A tyrosine sits among the β-strands of the target, a DUF6908 domain-containing protein from Pirellulaceae, and offers its ring to a nanobody (VHH). Acidic side chains and small hydrophobic patches lie around it.

Target sequence: MRSLNQKATKTFLKLVDGLDHVGANKKIDNAAGAFMPVCVEIIAEPSQFRNGCFVVAVTHYYESNGDLVTDPEVTFLVTAEKTVFPLTFEQGGVCYRVAAKIENGKIMFDKAAQRDLALFCNDWMANIAEQQDF

Starting nanobody: QVQLVETGGGLVQAGGSLRLSCAASGNISTFRIMGWYRQAPGKQRELVAAILRNGEIFYADSVQGRFTISRDNAKNAVYLQMNSLTPEDTAVYFCNAKRHSWLGSINRVDYWGQGTQVTVSS

Here is the predicted structure of the unmutated complex.
């Protein structure tokens, strides 16, 4: 799988700083609401991997047409070595792509889709870093 | 399976207040989003208020400043305080809870209550 680049990984690790268990979460809003807050949550600890691996959701939310929607939500595998791999993308409840999944300790992924998601996430982390003053 | 039960609906005069409660059969700290939707006769169901696990709150524009959503994890409940009610607030109000679970990929589950009627007379 393609990981986030070095700069994007550094930003991502700041987002998850202080989170250490499934269900741990925080909101990052360093600009007093001038930009969309970043919602961060540990959603799983895949036991098939070494200790210290997490699945993390990073999400922007907004209200649209009488519902609360993601714009976007991406899930990430974070390894014990602090390497970060994007797995899934969702936007607005109308676009959901599984670029990679973890089943029975095996990683199944679409090489082209997962690479494209990693490139998107590199840009997205750079935007978050600028907007939230990292 | 999680069950959500709404209480606190009823008939109220315009300008009055009501407090809706939503009791959950499961631990509400496991839900990413809890909230209230409403459906008036002949209209689509619409979001009224939502509260995220991280404490972030969203309101529909039509209720901003009049309604307050809150959560009590110890009582396993979510509340909607509705003030300055108008006849346009008349609807069935539904509690909603959204969970994301992990089964090798994200599994998204919505739970809905049966609804409680709120009627605001002029």
């Amino acid at each position: 799988m393609r990981s986030l680049n070095q700069k994007a990984t550094k930003t991502f690790l700041k987002l998850v700083d202080g989170l250490d268990h499934v269900g741990a979460n925080k909101k990052i809003d360093n600009a007093a609401g001038a930009f969309m807050p970043v919602c961060v949550e540990i959603i799983a600890e895949p036991s098939q991997f070494r200790n210290g691996c997490f699945v993390v959701a990073v999400t922007h939310y907004y209200e649209s047409n009488g519902d609360l929607v993601t714009d976007p939500e991406v899930t990430f595998l974070v390894t014990a070595e602090k390497t970060v791999f994007p797995l899934t993308f969702e936007q607005g409840g109308v676009c959901y792509r599984v670029a990679a999944k973890i089943e029975n300790g095996k990683i199944m992924f679409d090489k082209a889709a997962q690479r494209d998601l990693a490139l998107f996430c590199n840009d997205w982390m750079a935007n978050i870093a600028e907007q939230q003053d990292f | 399976q999680v069950q959500l039960v709404e209480t606190g609906g009823g008939l109220v005069q315009a300008g009055g207040s009501l407090r809706l409660s939503c009791a959950a059969s499961g631990n509400i700290s496991t839900f990413r989003i809890m909230g209230w939707y409403r459906q008036a006769p002949g209209k689509q169901r619409e979001l009224v208020a939502a509260i995220l696990r991280n404490g972030e709150i969203f309101y529909a524009d039509s209720v901003q400043g009049r309604f307050t959503i809150s959560r009590d994890n110890a009582k396993n409940a979510v509340y909607l305080q509705m003030n300055s009610l108008t006849p346009e607030d008349t609807a069935v109000y539904f509690c909603n809870a959204k969970r994301h679970s992990w089964l090798g990929s994200i599994n998204r589950v919505d739970y809905w209550g049966q609804g409680t009627q709120v009627t605001v007379s002029s």

Numbering runs sequentially along each chain, without an antibody scheme. All structures and outcomes are computed, and none has been checked by experiment.

That tyrosine is target Tyr61, initially covered by binder Ile33, Leu52 and Phe58. The nanobody's framework residues Tyr37 and Leu47 meet target Gly66 and Asp67. Each candidate adds mutations to the incumbent, the best nanobody so far, and is judged against it.

## Candidate 1: positions 32 and 98

Arg32 to Ser in CDR1 is paired with Lys98 to Arg in CDR3. Arg32 forms salt bridges with target Glu41 and Glu73 and hydrogen bonds to Thr59 and Tyr61, while Lys98 only grazes target Asp67.

Predicted binding is stronger, and this becomes the incumbent. Ser32 hydrogen bonds to Glu41, and Arg98 makes a salt bridge with Asp67. Arginine's longer reach may explain the new bridge, but either mutation could supply the gain.

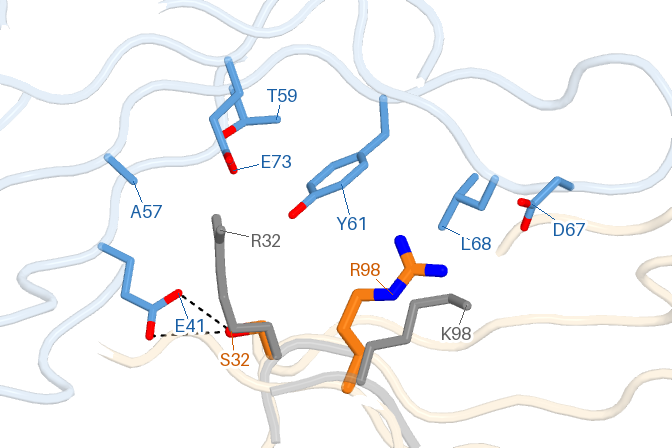
Arg32 to Ser and Lys98 to Arg near target Glu41, Tyr61, Asp67 and Glu73, with old side chains gray, new ones orange and target residues blue. Dashes in these pictures mark polar contacts in a single prediction; only those that persist from model to model count as bonds in the text.

## Candidate 2: positions 56, 104 and 108

The mutations are Glu56 to Arg, Gly104 to Arg and Arg108 to Lys. Glu56 rests against target Lys27 and Pro37, Gly104 shares a backbone hydrogen bond with target Ile102, and Arg108 pairs with target Glu90.

The calculation strongly disfavors this candidate and finds no reliable pose. Arg56 might repel Lys27, or Arg104 might crowd the neighboring strand.

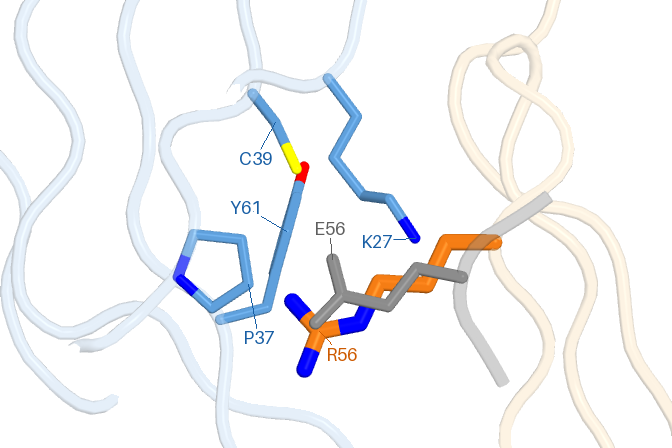
Glu56 to Arg beside target Lys27 and Pro37.

## Candidate 3: positions 54 and 102

Asn54 to Ala shortens a CDR2 residue lying against target Lys26 and Lys27. Trp102 to Gln removes a CDR3 ring that covers target Ile43, Ala44, Val55 and Leu87.

The pair is predicted to bind far worse, and its placement is uncertain. Both mutations give up contact surface, so neither can be blamed alone.

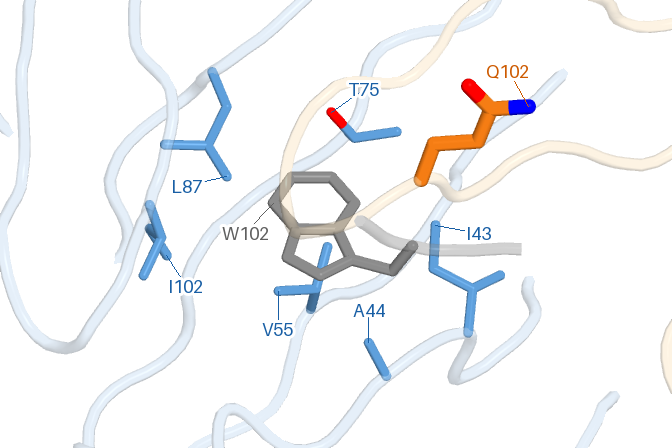
Trp102 to Gln among target Ile43, Ala44, Val55 and Leu87.

## Candidate 4: positions 53 and 98

Arg53 to Glu comes with Arg98 to Ile. Arg53 bridges to target Glu41, lies against Asn25 and hydrogen bonds to the Gly23 backbone. Arg98 bridges to target Asp67.

These mutations are expected to hurt badly, and no dependable complex emerges. The likely cause is charge: both salt bridges become impossible, and Glu53 would face another carboxylate.

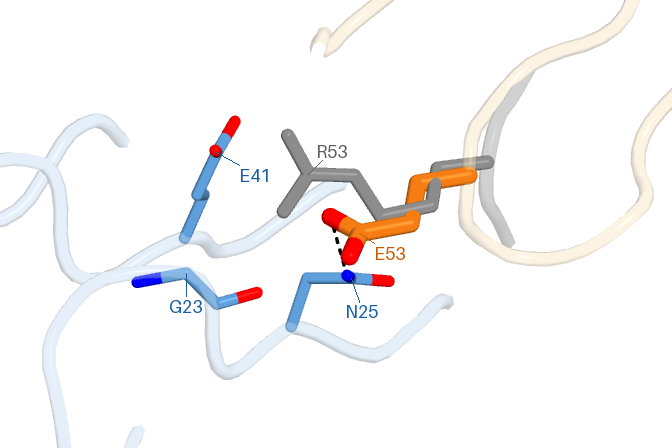
Arg53 to Glu near target Gly23, Asn25 and Glu41.

## Candidate 5: positions 53 and 104

Arg53 to Lys alters the same partner of target Glu41. Gly104 to Ala adds a methyl group where the binder's backbone bonds to target Ile102.

The calculation favors this candidate, making it the incumbent. Lys53 preserves the arginine's contacts, suggesting that positive charge is what matters. Ala104 loses the backbone bond and brushes target Tyr96 and Val98. CDR3 shifts: His100 gains target Ala57 and Asn107 gains Glu90, while Ile106 leaves Ile43 and Thr75. That rearrangement may contribute.

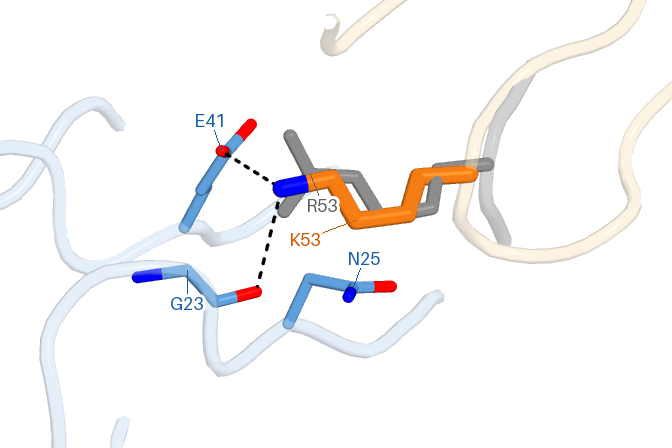
Arg53 to Lys with target Gly23, Asn25 and Glu41.

## Candidate 6: positions 54 and 100

Here the mutations are Asn54 to Phe and His100 to Asn. Asn54 touches target Lys26 and Lys27, and its backbone bonds to Asn25. His100 hydrogen bonds to target Glu41 and Glu73 and packs against Ile43 and Ala57.

Predicted binding is much weaker, with no trustworthy pose. Asparagine may be too short to do histidine's job, and phenylalanine may fit poorly at 54.

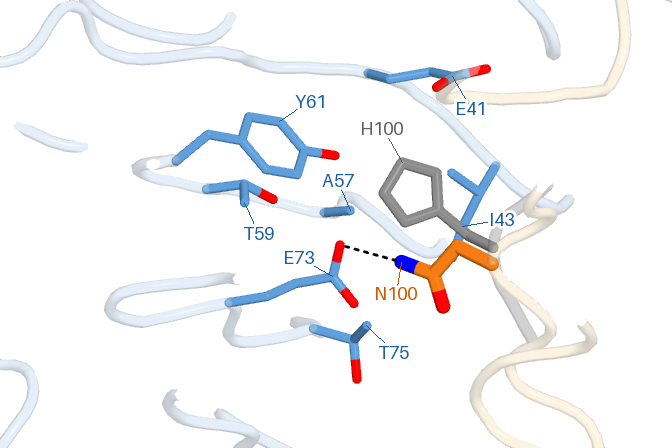
His100 to Asn amid target Glu41, Ile43, Ala57 and Glu73.

## Candidate 7: positions 32, 50 and 52

Ser32 to Tyr, Ala50 to Pro and Leu52 to Ile arrive together. The old residues respectively bond to target Glu41, skim Leu68 and lie on Tyr61.

This combination is heavily disfavored by the calculation, which cannot place it with confidence. Proline could disrupt the binder's strand, and a rigid tyrosine ring may not fit where serine or flexible arginine does.

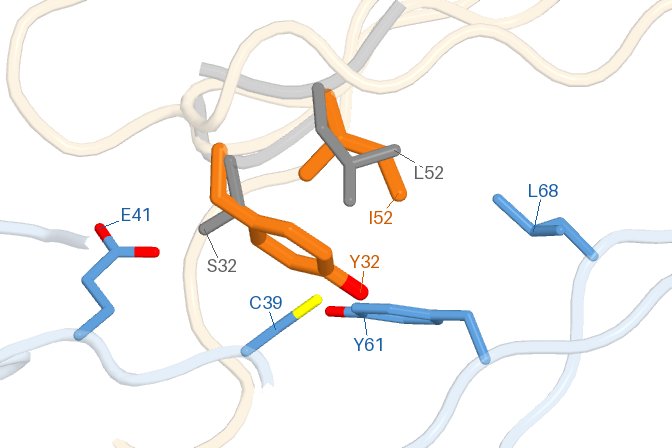
Leu52 to Ile and Ser32 to Tyr, overlaid on the incumbent's pose near target Glu41, Tyr61 and Leu68.

## Candidate 8: positions 54, 59 and 101

Asn54 to Asp is combined with Tyr59 to Arg and Ser101 to Gly. Asn54 lies along target Asn25, Lys26 and Lys27. Tyr59 has no lasting contact, and Ser101 barely reaches target Tyr96.

The candidate is predicted to bind much worse and lacks a settled pose. An acid beside lysines looks attractive, so simple charge pairing does not explain this. Altered loop conformations might.

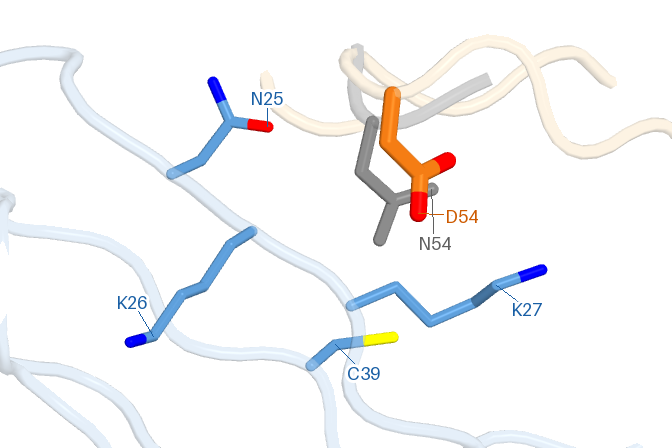
Asn54 to Asp beside target Asn25, Lys26 and Lys27.

## Candidate 9: positions 52, 56 and 107

This candidate carries Leu52 to Ile, Glu56 to Ile and Asn107 to Glu. Leu52 touches target Tyr61 and Glu56 touches Lys27. Asn107 hydrogen bonds to target Glu73 and Glu90 and rests on Tyr96.

The set is expected to help and becomes the incumbent. Ile52 stays on Tyr61, so it was probably not the problem in candidate 7. Ile56 packs against Pro37 as well as Lys27, whose long hydrocarbon stem suits a nonpolar neighbor. Glu107 loses the hydrogen bonds and only grazes Tyr96. Packing at 56 is a plausible, unproven source of the gain.

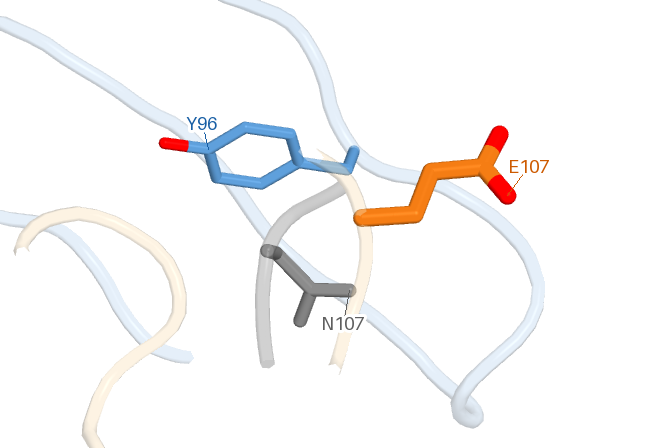
Asn107 to Glu near target Tyr96, with the earlier binder overlaid on the new pose.

## Candidate 10: positions 105 and 106

Ser105 to Thr and Ile106 to Leu alter neighbors in CDR3. Ser105 has no persistent contact, and Ile106 lightly touches target Tyr96.

Predicted binding is essentially unchanged, so the incumbent stays. Thr105 remains unengaged, while Leu106 packs against target Tyr96 and Val98. The extra contact brings no evident benefit.

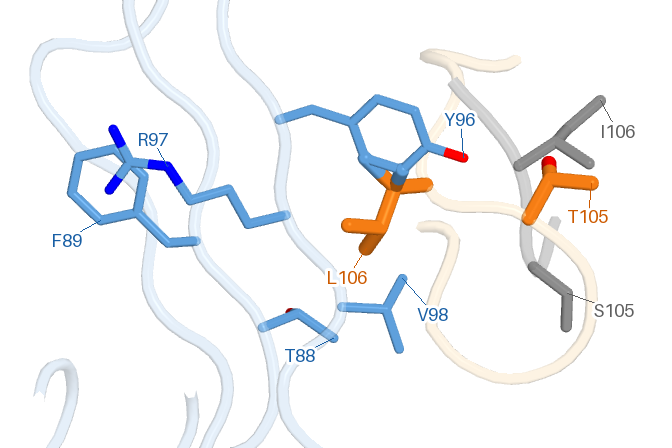
Ile106 to Leu and Ser105 to Thr near target Tyr96 and Val98.

## Candidate 11: positions 103 and 106

Leu103 to His now accompanies Ile106 to Leu. The old residues make only glancing contacts, with target Ile43 and Tyr96 respectively.

The calculation disfavors the pair by a wide margin. His103 finds no steady partner, and Leu106 moves onto target Val55, Leu87 and Thr88. Since Leu106 was tolerated before, His103 may be unsettling this version of the loop.

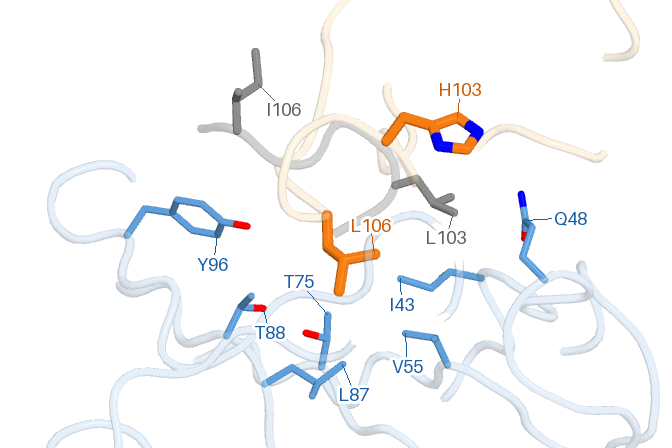
Ile106 to Leu and Leu103 to His near target Ile43, Val55 and Leu87, with the earlier binder overlaid on the new pose.

## Candidate 12: positions 54, 58 and 59

CDR2 receives Asn54 to Thr, Phe58 to Tyr and Tyr59 to Arg. Asn54 contacts target Lys26 and Lys27, Phe58 covers target Tyr61 and Leu68, and Tyr59 has no regular partner.

Predicted binding falls sharply. Yet Thr54 adds contact with target Asn25 and Cys39, and Tyr58 adds a hydrogen bond to the Tyr61 backbone. Arg59 stays unengaged. The contacts do not explain the loss.

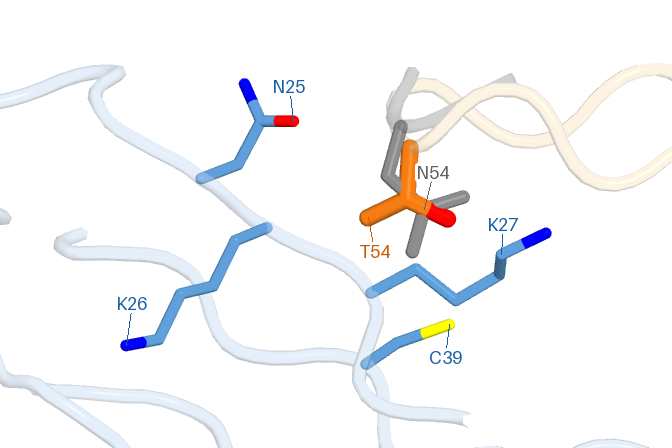
Asn54 to Thr against target Asn25, Lys26, Lys27 and Cys39.

## Candidate 13: positions 52 and 101

Ile52 to Met changes a residue on target Tyr61. Ser101 to Trp replaces one that now hydrogen bonds to target Glu90 and touches Tyr96.

The result is expected to bind far worse. Met52 keeps its contact. Trp101 spreads over target Thr88, Tyr96 and Val98, and its backbone bonds to Glu73, but the Glu90 bond disappears. Bulk near these acids may cost more than the packing returns.

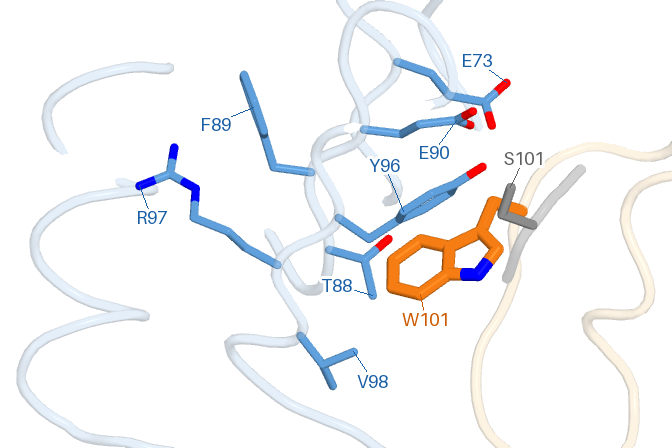
Ser101 to Trp among target Glu73, Thr88, Glu90, Tyr96 and Val98.

## Candidate 14: positions 102, 103 and 106

Trp102 to Gln joins Leu103 to His and Ile106 to Leu. Trp102 covers target Ile43, Ala44, Val55 and Thr75, while Leu103 and Ile106 skim Ile43 and Tyr96 respectively.

This trio is predicted to bind better and takes over as incumbent. Gln102 and His103 make no steady contact, but Leu106 settles on target Ile43, and the backbones of binder Ser105 and Glu107 hydrogen bond to target Tyr96. Binder His100 loses its bond to Glu41.

Only Gln102 separates this from candidate 11, so it makes the difference in this context. Removing the large ring probably lets the loop repack.

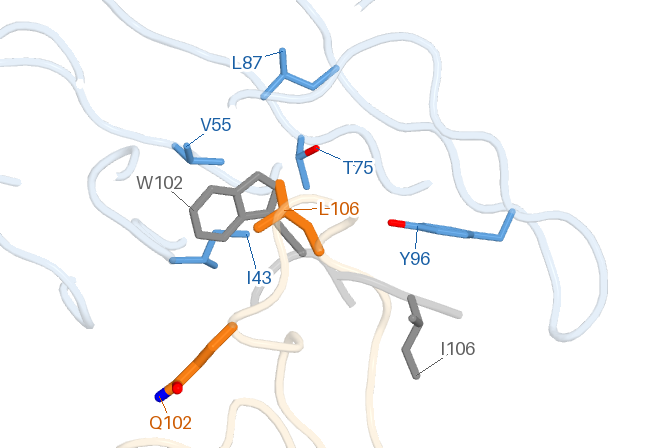
Trp102 to Gln and Ile106 to Leu near target Ile43, Val55 and Tyr96, with the earlier binder overlaid on the new pose.

## Candidate 15: positions 32, 54 and 104

The mutations are Ser32 to Val, Asn54 to Val and Ala104 to Gly. Ser32 bonds to target Glu41, Asn54 touches Lys27, and Ala104 now packs against target Lys101 and Glu103.

Predicted binding is far weaker. Val32 cannot supply serine's hydrogen bond, and Gly104 keeps only faint contact. Val54 spreads onto target Asn25, Lys26 and Cys39, as Thr54 did. Any of these changes could be responsible.

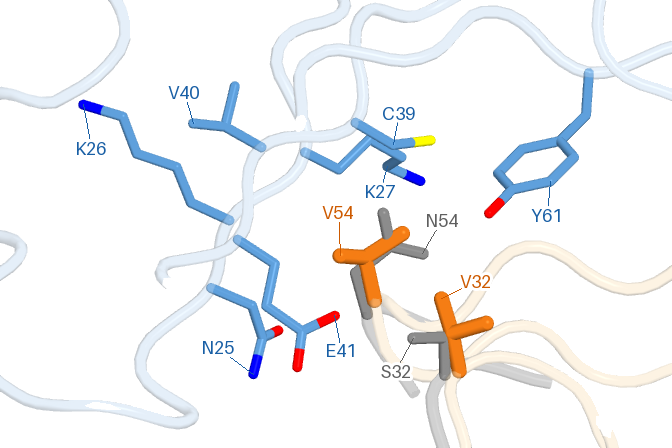
Asn54 to Val and Ser32 to Val near target Asn25, Lys27, Cys39, Glu41 and Tyr61.

## What the target wants

Candidate 14 is the best overall, accumulating the mutations of candidates 1, 5, 9 and 14. Its modelled interface is confident, and it is predicted to bind far better than the start.

Final nanobody: QVQLVETGGGLVQAGGSLRLSCAASGNISTFSIMGWYRQAPGKQRELVAAIIKNGIIFYADSVQGRFTISRDNAKNAVYLQMNSLTPEDTAVYFCNARRHSQHASLERVDYWGQGTQVTVSS

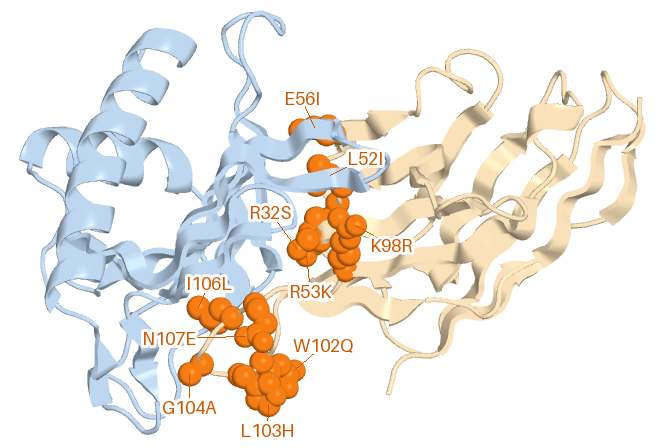
The final complex, with the target pale blue, the binder pale orange and side chains that differ from the start as orange spheres.

The predictions favor hydrophobic cover for target Tyr61 and Leu68, supplied by binder Ile33, Ile52 and Phe58, with Ile56 against target Lys27 and Pro37. Framework Tyr37 and Leu47 hold target Gly66 and Asp67.

They also favor positive partners for the target's acids: Lys53 for Glu41, Arg98 for Asp67, and Arg108 for Glu73 and Glu90. Small, polar Ser32 and His100 add hydrogen bonds to Glu41 and Glu73 respectively. In CDR3, the preferred arrangement has Gln102, a compact Ala104, Leu106 on target Ile43, and backbone bonds to target Tyr96.

The calculations argue against removing those positive charges, placing bulky rings at binder 32 or 101, or introducing His103 while Trp102 remains. Every candidate replacing binder Asn54 fares much worse, although that position is never changed alone. Added contacts do not by themselves improve predicted binding, and CDR3 mutations are best judged together with their neighbors.